The target is a phage-related protein from Desulfitobacterium hafniense.

Target sequence: MFQIEFYNDAQGNSPIEDFLDKLDKKAATSKANRVRLKKIYEYLDILEKLGPIGEPYTKHLDGKIWELRPYSDRILFAGLIDGKFILLHHFVKKTNKTPRREIEKALTNLEDYIQRAKE

Starting minibinder sequence: EETEEERRRRVRRYRRIALRVFLSLLDDGDDDAAYASVYDSSVRRGGGEETFLSLLSYVLRAAEERRRR

The predicted pose of the binder on its target:
Amino acid sequence: MFQIEFYNDAQGNSPIEDFLDKLDKKAATSKANRVRLKKIYEYLDILEKLGPIGEPYTKHLDGKIWELRPYSDRILFAGLIDGKFILLHHFVKKTNKTPRREIEKALTNLEDYIQRAKE
Amino acid sequence: EETEEERRRRVRRYRRIALRVFLSLLDDGDDDAAYASVYDSSVRRGGGEETFLSLLSYVLRAAEERRRR
């Protein structure tokens, strides 16, 4: 079983936690968003229990960056030492190919995480 | 010592965990009112460890009552 960690910036804000908190509110008034949220958690459970087992659940993108693929939501993550995964960035799919700017954002967040872990 | 902002994040994290548990117990046929009621209750109950345990107990009871129907 793997551990899932949410990336926090220097101010302690987590983009993924902020997204999930906003989605919790939307799910209270929208069945579509409740279904969306349930799928995200199902895919996080699969990642936690089985790791990045491949499509349709996960896909490797570039270097250390993987993507979790619940419906149209995308969560970019990286594998860490000791069987941890760190969730770095969320976006909604608009094209078949992950835009480079989304991968670059995940890489920036990963570098920030690594640098602060050394301190 | 925990700052006020750190406390707010902890409260949001506890709420999210409880709501995730409730969501995992819902059937596909459940209506929006069930989740909305639990969400509204989670907002009203606020922070702290005692409040989190109270919220989790409410969530589990709500899910059990729905299963019995």

Every structure and binding outcome here is a computed prediction, not a measurement.

## Trial 1: Leu26Met + Asp32Glu

The binder's loop residue Leu26 hydrogen-bonds through its backbone to target Lys38, while Asp32, in its second helix, touches target Lys31 and forms a salt bridge with Arg34. Lengthening both leaves predicted binding about the same, so the starting design remains the incumbent, the best so far.

Met26 keeps the backbone bond, and Glu32 keeps the bridge while resting against target Thr29 and Arg34. Conserved chemistry probably explains the tie, although some neighboring contacts disappear.

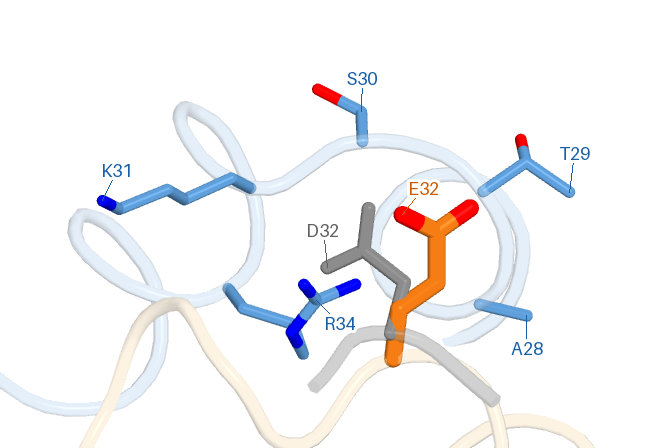
Asp32Glu, with the old side chain gray, the new one orange, and target residues including Thr29, Lys31 and Arg34 blue. Here and below, any dashes link polar atoms that lie close in one sampled model; the text counts only contacts that most of the models share.

## Trial 2: Leu23Glu + Tyr35Asn

Leu23, in the binder's first helix, nestles against target Arg34, Leu37, Lys38 and Tyr41. Tyr35, in its second, covers target Ala27, Ala28 and Arg34 and hydrogen-bonds to Asp24. The pair is predicted to weaken binding sharply, with no reliable docking. Either replacement could deprive this patch of hydrophobic cover.

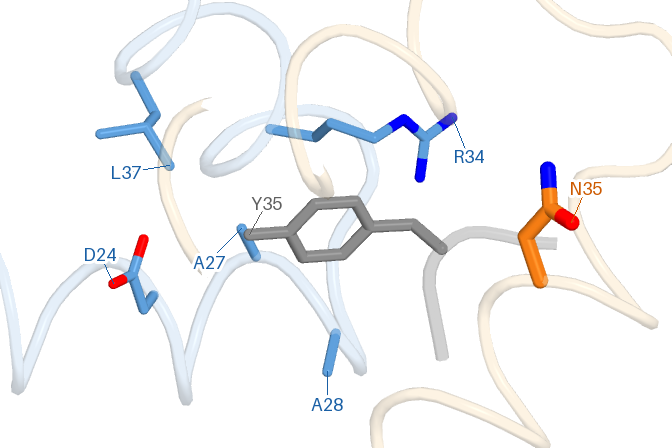
Tyr35Asn overlaid on the incumbent's pose, near target Asp24, Ala27, Ala28 and Arg34.

## Trial 3: Arg20Glu + Tyr35Trp

The binder's first-helix Arg20 lies against target Tyr41 and pairs with Asp45, while its Tyr35 covers the alanine patch. Predicted binding becomes far weaker, and no convincing complex emerges. Glutamate may repel target Asp45, or tryptophan may be too bulky.

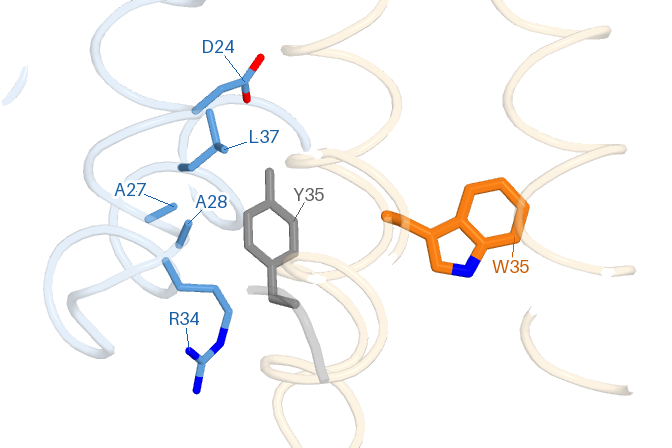
Tyr35Trp overlaid on the incumbent's pose, near target Asp24, Ala27, Ala28 and Arg34.

## Trial 4: Gly29Leu

Gly29, in the loop between the binder's first two helices, makes no lasting target contact. Leucine is predicted to strengthen binding and joins the incumbent.

Leu29 leans on target Val35 and Lys38, and its backbone hydrogen-bonds to Arg34. Binder Asp30 gains a salt bridge with target Lys31, while binder Arg20 loses its bridge and Leu23 trades some packing for a backbone bond. The new hydrophobic contact plausibly outweighs the losses.

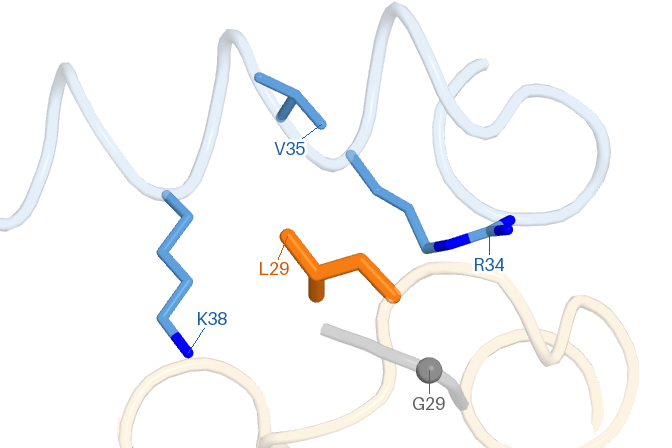
Gly29Leu beside target Arg34, Val35 and Lys38, with the old binder overlaid on the new pose.

## Trial 5: Arg16Lys

Arg16, in the binder's first helix, touches target Glu17 and Leu20 and forms salt bridges with Glu17 and Asp21. Lysine is predicted to weaken binding greatly, leaving no trustworthy pose. Positive charge alone is apparently insufficient: arginine's longer reach and broad guanidinium group may be needed to engage both acids.

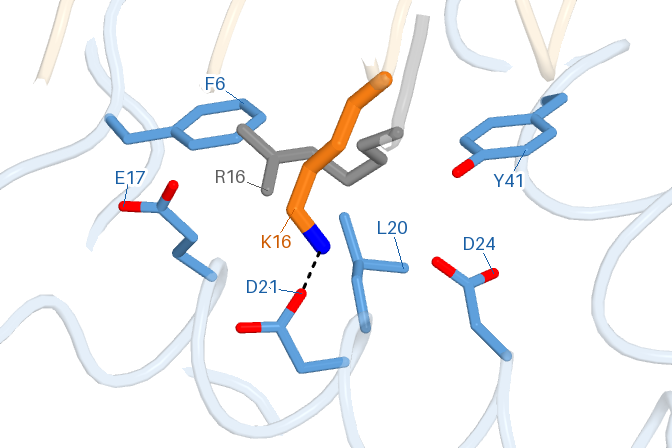
Arg16Lys among target Glu17, Leu20 and Asp21.

## Trial 6: Arg16Lys + Asp30Arg

The same edit at the acid-bridging Arg16 comes with a charge reversal at binder Asp30, the partner of target Lys31. Modelled binding is again much weaker, with no dependable placement. Arg30 might repel that lysine, but Arg16Lys alone could account for the loss.

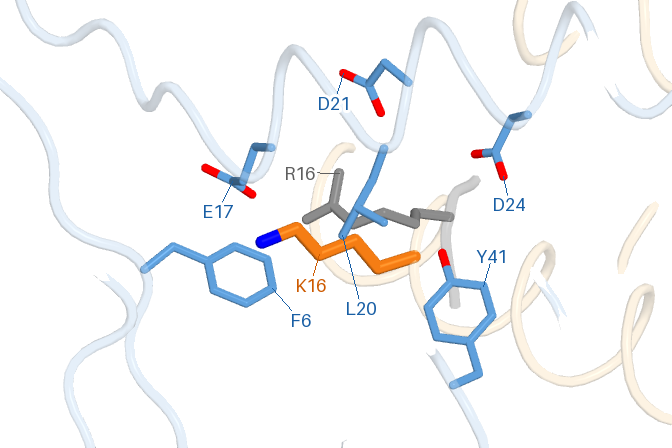
Arg16Lys overlaid on the incumbent's pose, near target Glu17, Leu20 and Asp21.

## Trial 7: Glu5Leu + Arg20His

In the binder's first helix, Glu5 only grazes target Gln11, and Arg20 rests on target Tyr41. These edits are predicted to weaken binding severely, and the docking becomes uncertain. Losing arginine's reach and charge seems the likelier cause, though neither edit is tested alone.

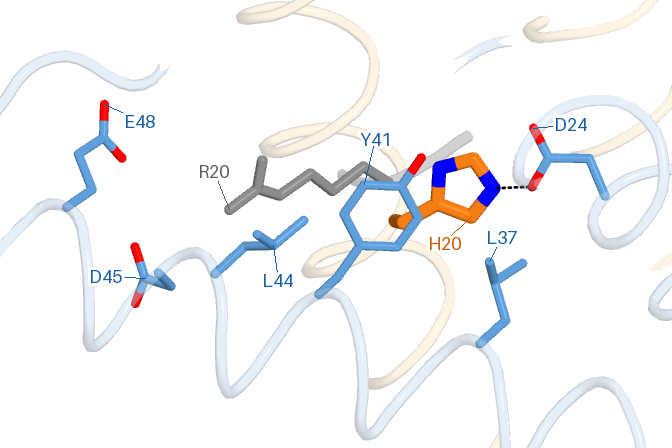
Arg20His near target Tyr41, Asp45 and Glu48.

## Trial 8: Val11Ala + Asp32Gln

The binder's first-helix Val11 has no stable target contact, while its Asp32 pairs with target Arg34. The prediction is stronger binding, and both edits carry forward.

Gln32 settles against target Ala28, Thr29 and Arg34, binder Arg20 regains its bridge to target Asp45, and Ala11 stays off the interface. A longer, neutral side chain may suit this patch, but the credit belongs to the pair.

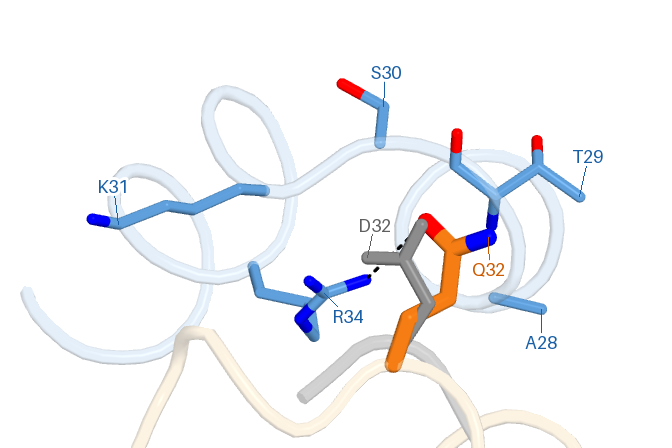
Asp32Gln beside target Ala28, Thr29 and Arg34.

## Trial 9: Asp31Glu + Gln32Arg

The binder's loop residue Asp31 brushes target Arg34, and its Gln32 sits against target Ala28, Thr29 and Arg34. Predicted binding weakens steeply, without a credible pose. One possible reason is repulsion between the new arginine and target Arg34.

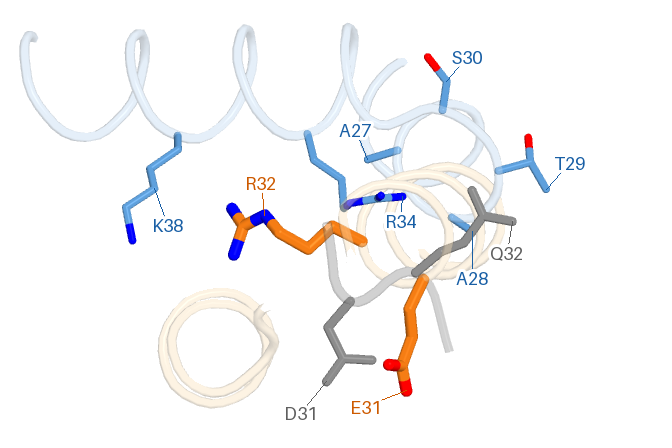
Asp31Glu + Gln32Arg overlaid on the incumbent's pose, near target Ala28, Thr29 and Arg34.

## Trial 10: Arg16Tyr + Leu26Asp

Binder Arg16 bridges target Glu17 and Asp21, and binder Leu26 offers its backbone to target Lys38. The combination is predicted to weaken binding drastically, leaving the complex unresolved. Tyrosine cannot form those salt bridges, a plausible cause, though Asp26 may contribute.

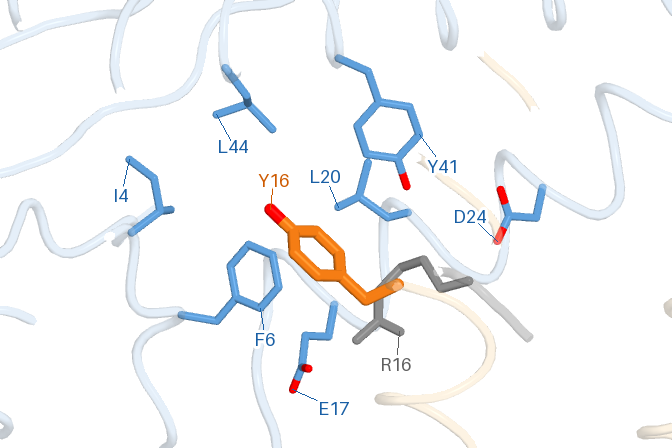
Arg16Tyr overlaid on the incumbent's pose, near target Phe6, Glu17 and Leu20.

## Trial 11: Leu23Tyr + Gln32Asn + Tyr35His

Binder Leu23 touches target Leu37 and makes a backbone bond to Lys38. Binder Gln32 and Tyr35 together cover target Ala27, Ala28, Thr29 and Arg34. Computed binding is far weaker, and no pose is reliable. Tyrosine may crowd position 23, while the two smaller replacements may leave gaps.

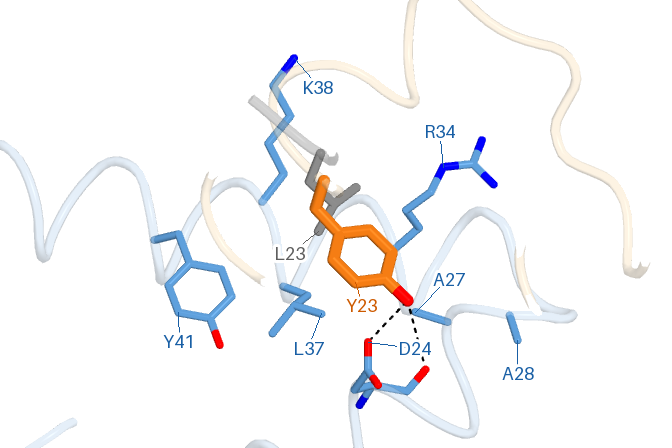
Leu23Tyr among target Arg34, Leu37, Lys38 and Tyr41.

## Trial 12: Ala36Asn + Tyr39Ile

On the binder's second helix, Ala36 touches target Ala28, and Tyr39 spreads over target Asp24, Lys25 and Ala28. A large weakening is predicted, with no clear docking. Isoleucine may fail to replace the ring's broad face, or asparagine may fit poorly.

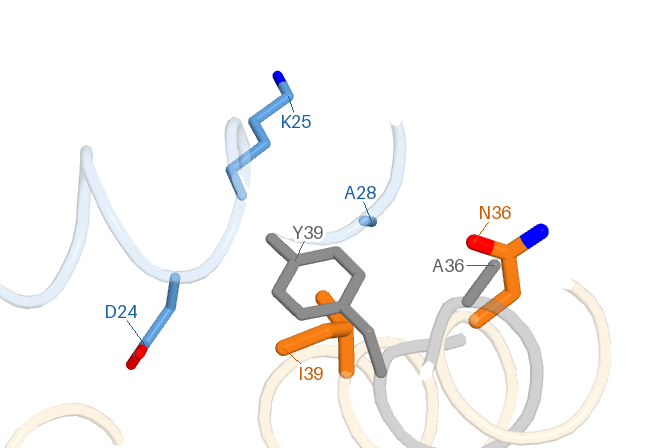
Ala36Asn + Tyr39Ile overlaid on the incumbent's pose, near target Asp24, Lys25 and Ala28.

## Trial 13: Arg16Trp + Ala36Arg

Binder Arg16 pairs with target Glu17 and Asp21, and binder Ala36 meets target Ala28. These edits are predicted to weaken binding heavily, and the binder finds no convincing position. Tryptophan gives up the charge pairing, which probably matters, and arginine may overfill alanine's space.

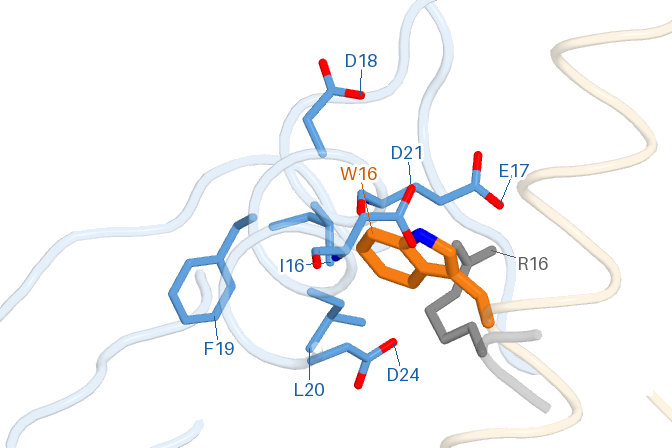
Arg16Trp overlaid on the incumbent's pose, near target Glu17, Leu20 and Asp21.

## Trial 14: Leu19Tyr + Gln32Asp

The binder's first-helix Leu19 rests on target Asp24, and its Gln32 on target Ala28, Thr29 and Arg34. Binding is expected to be much weaker, with no dependable complex. Earlier designs dock with Asp32, so suspicion falls mainly on tyrosine's bulk, although it is not isolated.

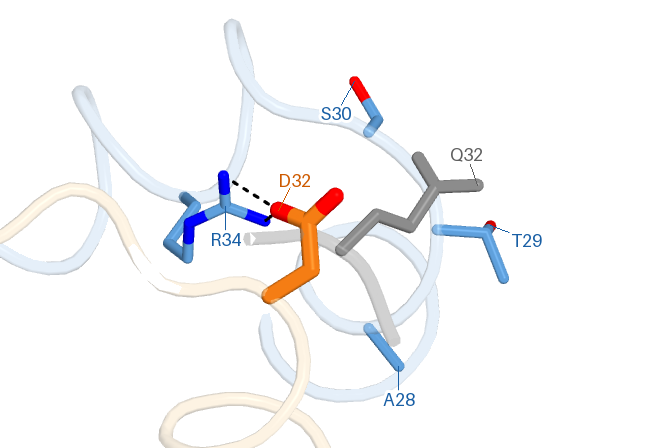
Gln32Asp beside target Ala28, Thr29 and Arg34.

## Trial 15: Arg8Glu + Ala62Val

Neither Arg8, in the binder's first helix, nor Ala62, in its third, consistently touches the target. The pair is predicted to strengthen binding and enters the incumbent. The replacements make no lasting target contacts either, and binder Ala36 loses touch with target Ala28, so the contacts do not explain the gain.

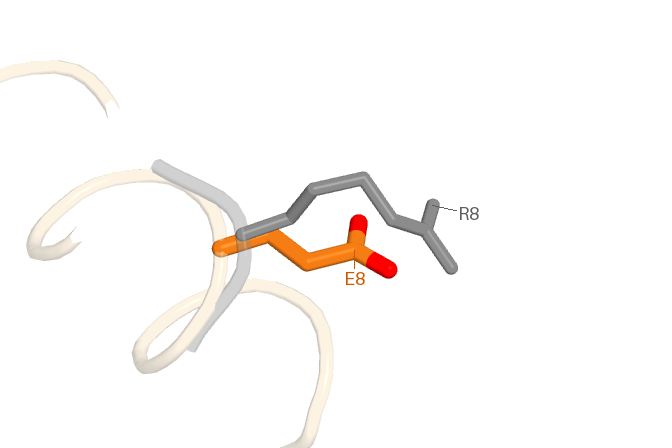
Arg8Glu, with no target residue close enough to draw.

## Trial 16: Leu29Gly

This reversal removes the binder leucine that leans on target Val35 and Lys38 and makes a backbone bond to Arg34. Predicted binding weakens sharply. Glycine holds none of those contacts, supporting the idea that leucine anchors the loop.

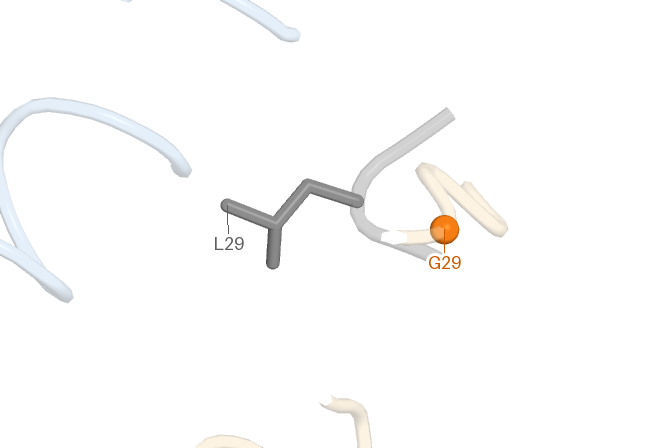
Leu29Gly, with the old binder overlaid on the new pose and no target residue close enough to draw.

## Trial 17: Ser41Ala

Ser41, in the binder's second helix, has no regular partner on the target. Predicted binding is essentially unchanged, and the incumbent stays. Alanine finds no partner either, suggesting the hydroxyl is dispensable.

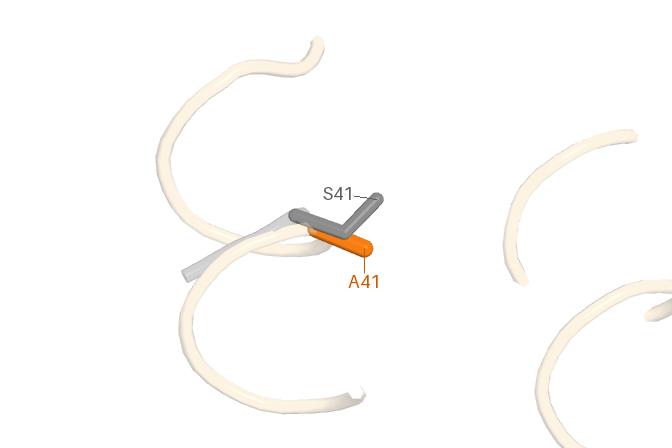
Ser41Ala, with no target residue in drawing range.

## Trial 18: Leu26Met

Binder Leu26, whose backbone bonds to target Lys38, now changes alone. Modelled binding holds about level, so the incumbent keeps leucine. Met26 only skims that lysine, yet either hydrophobic side chain seems acceptable here.

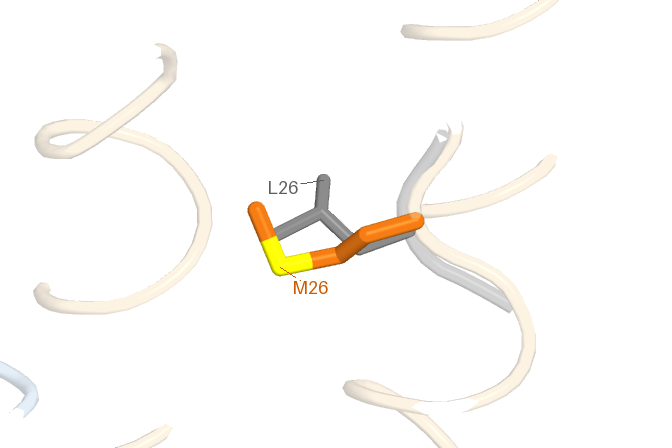
Leu26Met, with no target residue near enough to show.

## Trial 19: Ser37Ala + Arg45Val + Thr51Ser

These binder residues lie in the second helix, the following loop and the third helix, all without sustained target contact. Together the edits are predicted to strengthen binding, and all are kept.

The new residues stay off the interface, but salt bridges appear from binder Arg12 to target Asp18 and from binder Arg15 to target Asp21. A subtle shift in the fold could be responsible, though no single edit can be credited.

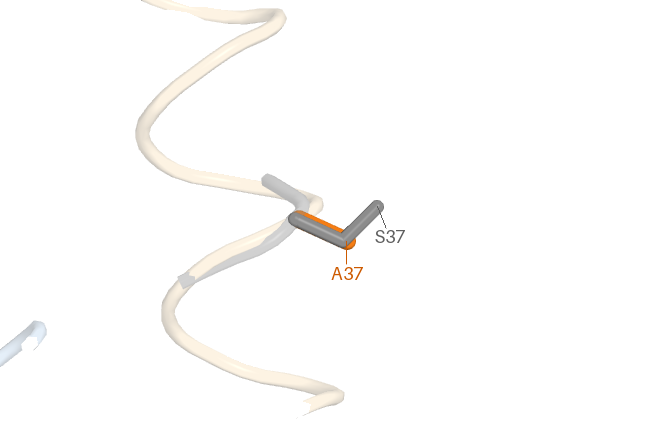
Ser37Ala, with no target residue close enough to draw.

## What this target wants

The best design carries Arg8Glu + Val11Ala + Gly29Leu + Asp32Gln + Ser37Ala + Arg45Val + Thr51Ser + Ala62Val. It has a confidently modelled interface and is predicted to bind far more strongly than the start.

Final sequence: EETEEERERRARRYRRIALRVFLSLLDDLDDQAAYAAVYDSSVRVGGGEESFLSLLSYVLRVAEERRRR

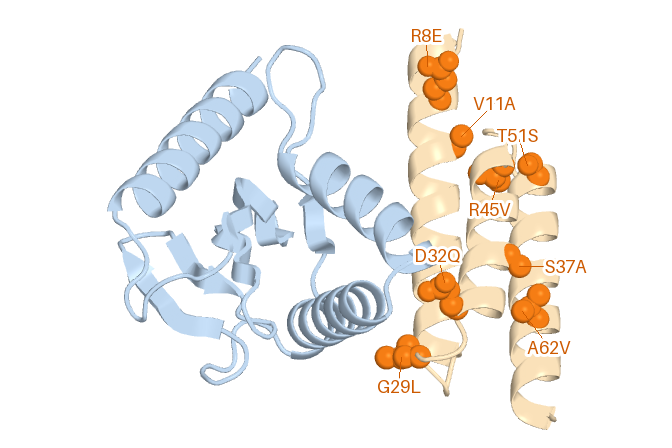
The final complex, with the target pale blue, the binder pale orange and side chains that differ from the start as orange spheres.

The predictions favor arginines at binder positions 12, 15, 16 and 20, facing the target's acidic Glu17, Asp18, Asp21, Asp45 and Glu48. The case is clearest for Arg16, where even lysine is a poor substitute. They also favor leucine at binder position 29 against target Val35 and Lys38, a preference isolated in both directions.

With less certainty, because the edits come in groups, they favor binder leucines at 19 and 23, neutral glutamine at 32, a small residue at 36, and tyrosines at 35 and 39 around target Ala28. They argue against replacing binder Arg16 or Arg20, leaving glycine at 29, shrinking the tyrosines, putting rings at 19 or 23, or placing like charges opposite target Arg34 and Asp45.